The target is a chalcone isomerase family protein from Alteromonas, possibly just one domain of it.

Target sequence: MKKRSRITVIGLFFFGFLMNNNAYANKAVVEEHIGGAEVVGEARFEYFFWDVYDVKLYTPNGEYDPNGAFALSLTYLRDFDGRDIAERSVKEMRKQGQNDSAKLDDWLAQMSSIFPDVKEGQTLTGIAHKDSGHARFFLEDKQIGLVEDEEFTQAFFDIWLGEKTSEPKLRKRLLNR

Starting binder: QTELSPKAREIVEKFEALFKAFKNSGGKQEKEELDEFMYKYLMNAVDGFSEEEIEELKAAFAELRQQ

Modelled complex:
Amino acid sequence: MKKRSRITVIGLFFFGFLMNNNAYANKAVVEEHIGGAEVVGEARFEYFFWDVYDVKLYTPNGEYDPNGAFALSLTYLRDFDGRDIAERSVKEMRKQGQNDSAKLDDWLAQMSSIFPDVKEGQTLTGIAHKDSGHARFFLEDKQIGLVEDEEFTQAFFDIWLGEKTSEPKLRKRLLNR
Amino acid sequence: QTELSPKAREIVEKFEALFKAFKNSGGKQEKEELDEFMYKYLMNAVDGFSEEEIEELKAAFAELRQQ
């Protein structure tokens, strides 16, 4: 025979609802992993006329160092299959000059294993430690993957932040330039 | 302003048909078909297009949306 307090259940539900605010959870995850969570810039990515996601660039101190630590938080405005996210990422890496098919195949497999299907309103966060060659991924506040590969880390985040990005207006807004 | 390539024209015609079907019915099925075109078919169909070709498609889609 077991007695459980209804207050605990209600408290967890109410607390969980408040703590699942995307803006708060995303900032907290970033701050934990890079020592600060200052927004450098933010923008909405539109593909043709669709709103695809909102994206924020975080750094520890509000300044972007391409060789330092930073995070991109993407809050999706539409549902996407994780496989489609991974395949699109590889296509964008190719557009920027990555031509090693074996490497791209390996990266596709890793991303397909890491990236879940996302629903409208969910946030995927990628955290770059480019000086140590790590890319760490979160769905909301839960870690979903880690890629310990410096070349992957550079190629992946250059999709948004590289000089050869397919979306230079998005890059400009993310960098607040 | 320039003539669309055959592939680009095919893409615009598919969009037009799906967009008009959704605009006329407002139905869930028509919305889902338009969304799948935009989020899945289109991303693959424009693989290899130049920046100029992408901008031409964007302009054609914008024109159709405003009609």

Every structure and change in binding here is a computed prediction, not a measurement.

The first step is F37→V, in the binder's second helix, where F37 has no consistent target contact. The takeaway is that predicted binding holds steady. Valine makes no contact either, and although the binder repositions, the ring seems dispensable at this stage. The starting design remains the baseline.

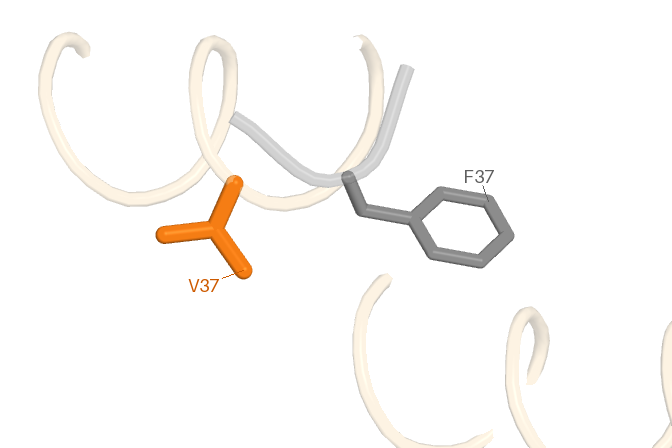
F37→V, with the old side chain gray, the new one orange and no target residue near enough to appear in blue. The close-ups each come from a single predicted structure, whose polar contacts are dashed; the discussion ignores those that don't recur across predictions.

Next is Y39→F, on the same helix, where the tyrosine rests against target F80. Carrying this edit, the binder is predicted to bind far better. Phenylalanine keeps F80 and adds target Y47, W50, V52 and R78. Losing the hydroxyl probably makes the side chain easier to bury in this largely hydrophobic patch. This becomes the baseline.

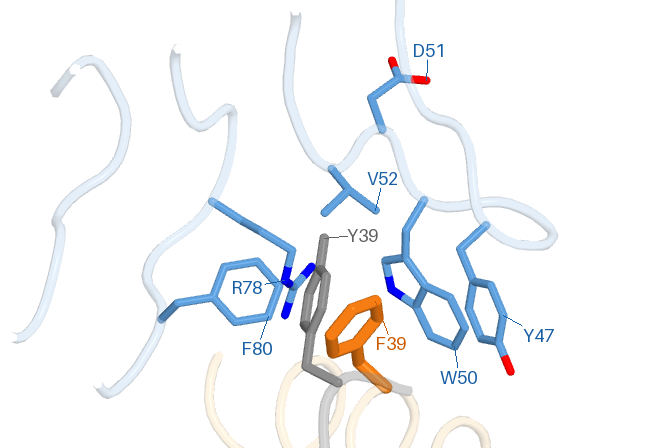
Y39→F among target Y47, W50, V52, R78 and F80.

I54→K replaces a third-helix residue that touches target F48. It leaves the modelled hold on the target looser. Lysine gives up F48 and sits near target K95, so a greasy contact has apparently been traded for charge repulsion.

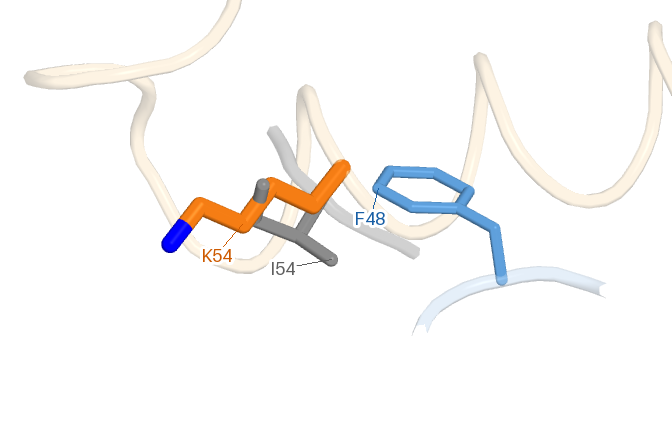
I54→K beside target F48.

L57→I alters another third-helix contact with target F48. Here, predicted binding deteriorates sharply. Isoleucine loses touch with the target, the binder moves, and its F19 comes off target F49. The two side chains are isomers, so shape is the likely issue: branching next to the backbone may keep isoleucine from reaching the ring.

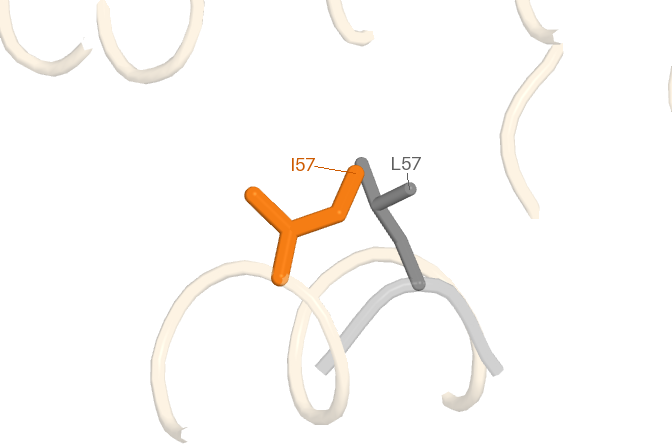
L57→I, with no target residue close enough to show.

R65→V comes at the end of the third helix, where arginine lies against target F49. With it, the binder is expected to bind better than the baseline. Valine has no consistent contact in this model, but binder F37 now meets target W50. Removing a long, charged side chain may help the binder settle around these aromatics. The edit is carried forward.

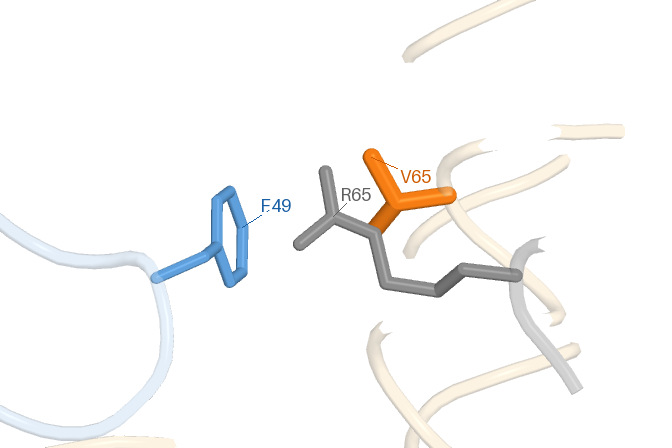
R65→V near target F49.

F61→L takes out a third-helix ring that touches target F48 and W50. The computed grip becomes much looser. Leucine contacts F48 and F49 but not W50, and as the binder shifts, its F37 loses W50 too. The broad phenyl ring probably fills a space that leucine cannot.

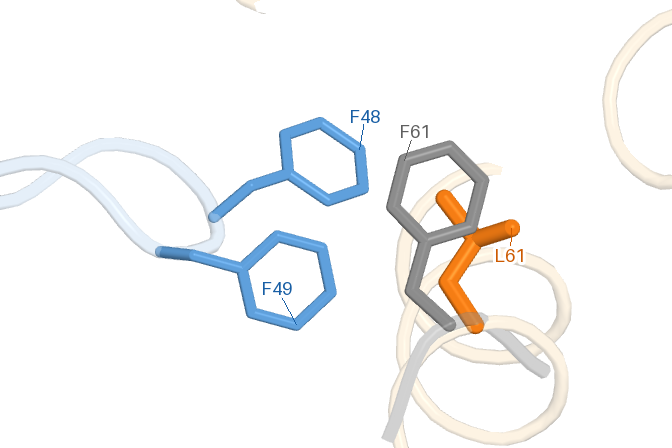
F61→L with target F48 and F49.

K31→W removes a second-helix lysine that sits near the like-charged target R78. The result is a steep drop in predicted binding. Tryptophan finds no lasting partner, and the binder moves, separating its M38 from target Y47 and its F37 from W50. Any relief from repulsion seems outweighed by that rearrangement.

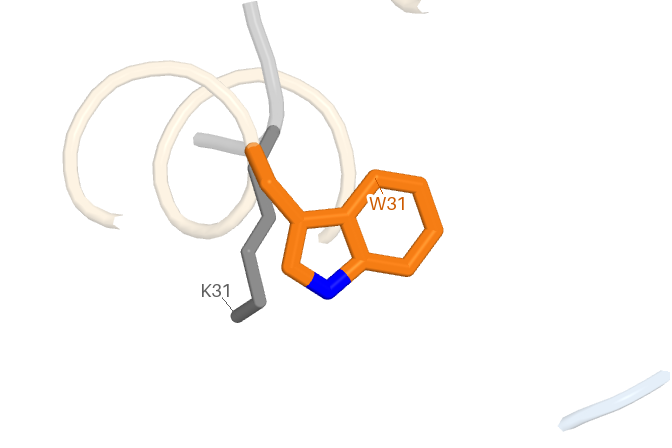
K31→W, with no target residue in range.

D47→F is in the loop after the binder's second helix, where aspartate forms a salt bridge with target K95. This variant is predicted to bind worse than the baseline. The ring lies along target R88, K91, E92 and K95, and the binding position changes. Contact with these charged side chains may not repay the lost ion pair in this background.

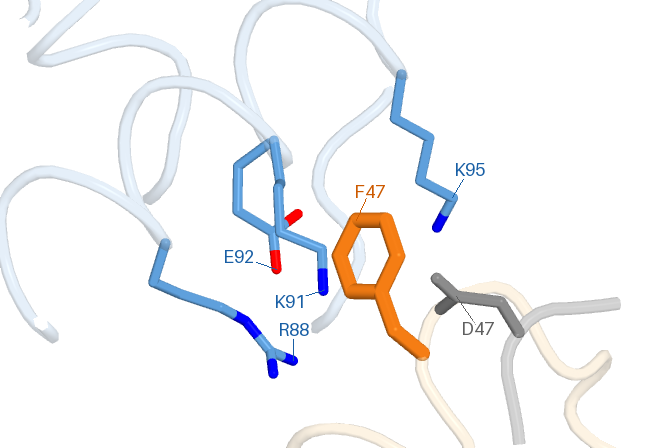
D47→F against target R88, K91, E92 and K95.

E51→N changes a third-helix residue with no regular target contact. It leaves the modelled hold far looser. Asparagine makes no contact either, while elsewhere binder F37 loses target W50 and binder F39 changes partners. Nothing at position 51 itself explains a loss this large.

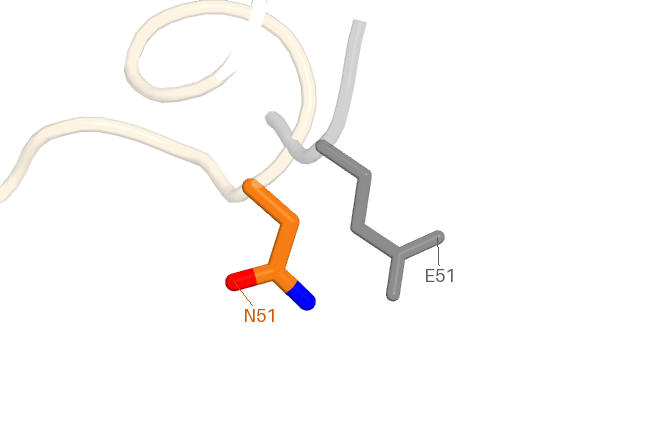
E51→N, with no target residue nearby to draw.

M43→F enlarges a second-helix residue that touches target F45, Y47 and R88. The upshot is that predicted binding deteriorates badly. The ring keeps those partners and adds V52, F80 and a backbone hydrogen bond to R88, but the binder is displaced and its F15 leaves target F49 and W50. A rigid ring probably fits only by disturbing the rest of the interface, where flexible methionine can adapt.

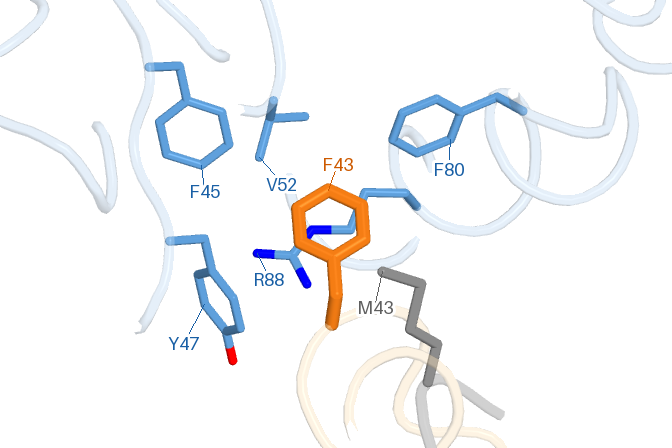
M43→F among target F45, Y47, V52, F80 and R88.

L42→Y edits the neighbouring binder position, where leucine meets target Y47, F48 and W50. Carrying it, the binder is expected to bind far worse. Tyrosine gains target F45, F80 and R88, including a backbone hydrogen bond to R88, but loses F48. The binder reseats, with its F15 and F37 both off W50, which suggests too much bulk here as well.

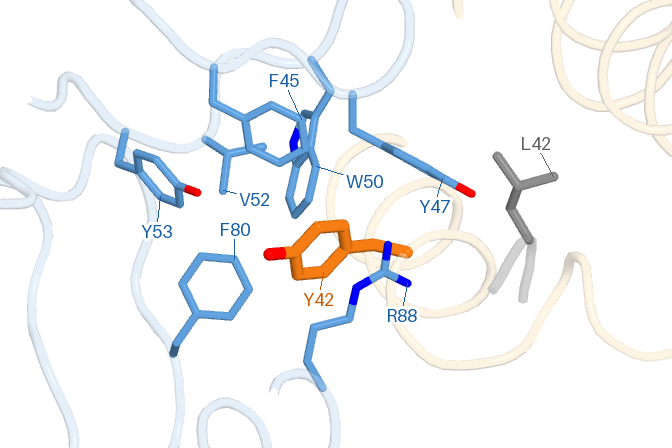
L42→Y with target F45, Y47, W50, F80 and R88.

F39→I revisits binder position 39, whose ring now touches target F80, D84 and R88. The edit tightens the predicted hold. Isoleucine keeps F80 and D84, while binder K40 gains a salt bridge to target D81 and binder M43 a backbone hydrogen bond to R88. Taken with Y39→F, this suggests that the site favors a nonpolar side chain and needs no ring. This is the new baseline.

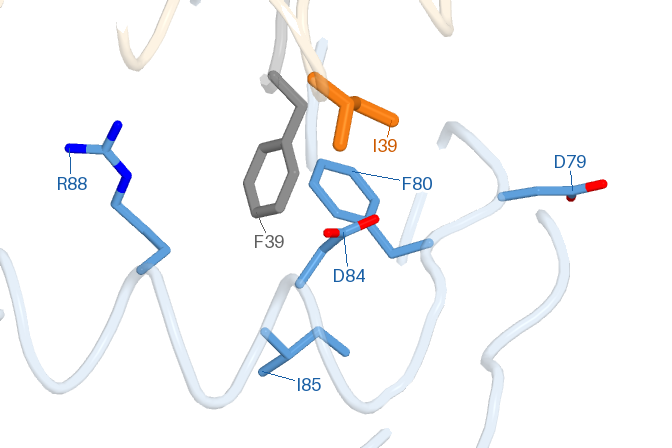
F39→I beside target F80, D84 and R88.

D47→F is tried again, with the binder's aspartate now paired to target K91. This time predicted binding holds steady. The ring lies against target R88, K91 and K95 with no other contacts changing, so nonpolar contact with their long side chains may roughly offset the salt bridge. The edit's cost seems to depend on background, and D47 stays.

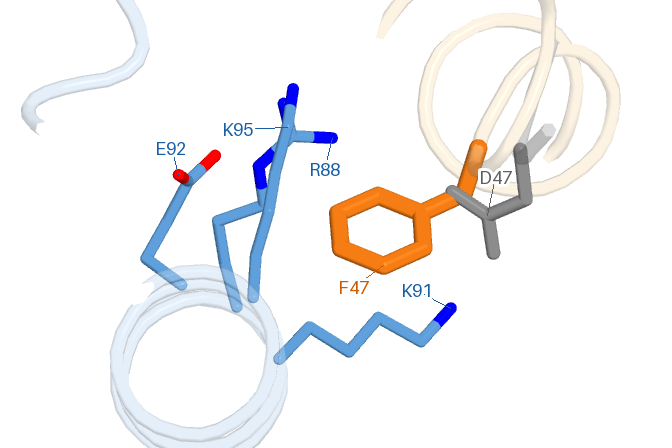
D47→F near target R88, K91, E92 and K95.

V65→R restores the binder's original arginine where valine now touches target F49. The binder is then predicted to bind far worse than the baseline. Arginine still reaches F49, but binder F19 loses that ring and binder F37 loses target W50. Both directions of the swap point to a compact, uncharged residue suiting this spot better.

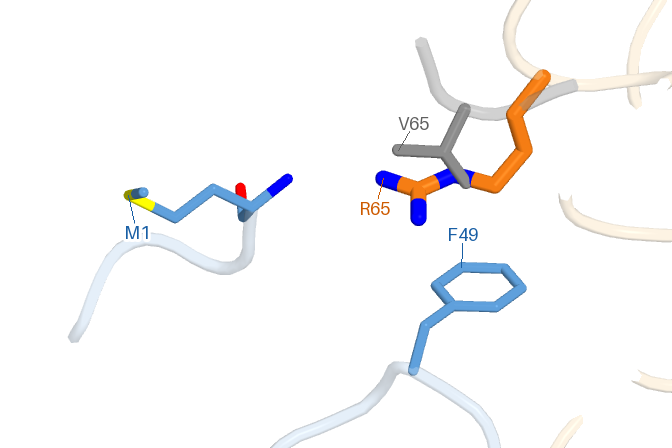
V65→R with target M1 and F49.

V46→T adds a hydroxyl at the end of the binder's second helix, where valine only grazes target Y47. The modelled hold loosens. Threonine hydrogen-bonds to Y47, but binder F15 and F19 lose target W50 and F49 respectively, and binder D47 loses its bridge to K91. One new hydrogen bond apparently cannot cover those losses.

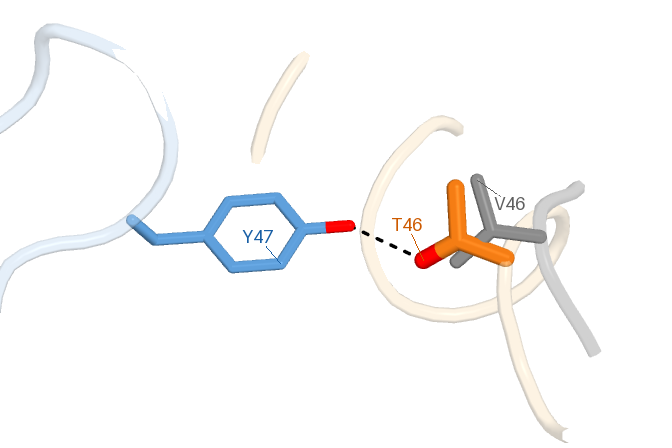
V46→T next to target Y47.

N44→D puts a charge on a second-helix residue that hydrogen-bonds to target K91. The takeaway is essentially no change in predicted binding. Aspartate forms salt bridges with target R88 and K91, while binder M43 loses its backbone bond to R88, so gains and losses may cancel. The baseline keeps N44.

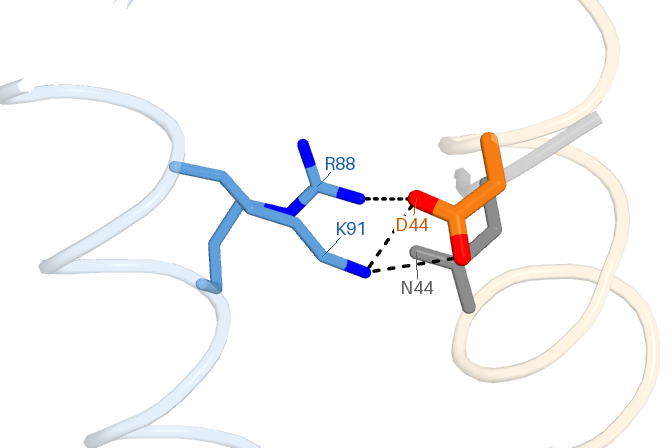
N44→D with target R88 and K91.

F37→L returns to binder F37, which by now rests against target W50. With leucine there, the binder is expected to bind far worse. The contact disappears, the binder shifts, and its F15 and F19 lose target W50 and F49 respectively. Since F37→V was tolerated while the ring touched nothing, F37 probably matters only once it engages W50.

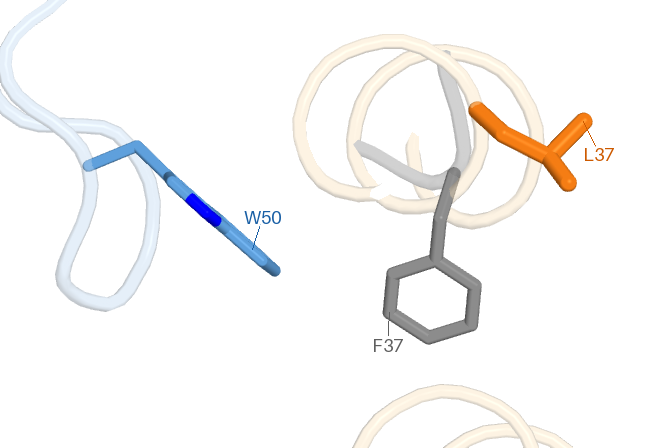
F37→L near target W50.

The best design overall differs from the start by Y39→I/R65→V. It is predicted to bind far better, and its interface is modelled with confidence.

Final binder: QTELSPKAREIVEKFEALFKAFKNSGGKQEKEELDEFMIKYLMNAVDGFSEEEIEELKAAFAELVQQ

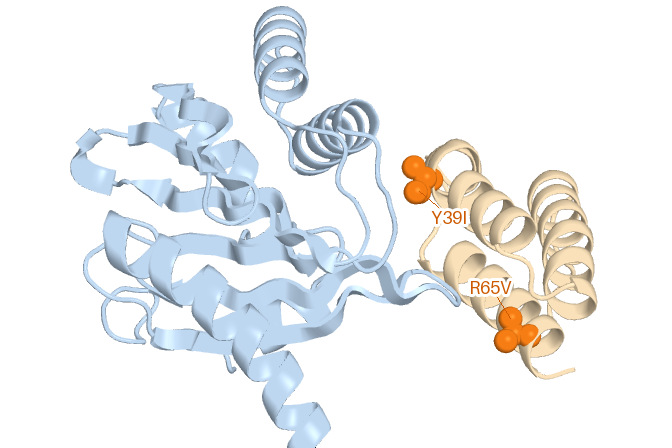
The final complex, with the target pale blue, the binder pale orange and the side chains that differ from the start as orange spheres.

The predictions favor a well-fitted hydrophobic surface around the target's aromatic run of Y47, F48, F49 and W50. On the binder, that means phenylalanines at 37 and 61 against W50, leucines at 42 and 57 against F48, and methionine at 43 against Y47. Binder F15, F19 and M38 also line this patch, though they were never edited. Position 39 does best with isoleucine facing target F80, and position 65 with valine beside F49.

Around that core, the models pair binder D35 with target R78, binder K40 with target D81 and D84, and binder N44 and D47 with target K91. Position 44 accepts either asparagine or aspartate.

The predictions argue against aromatic bulk at binder 31, 42 or 43, against leucine in place of the rings that meet W50, and against isoleucine at 57. They also disfavor positive charge at 54 or 65, threonine at 46 and, for unclear reasons, asparagine at 51. Extra contacts at one position tend not to pay when the binder's other residues lose their hold on target F49 and W50.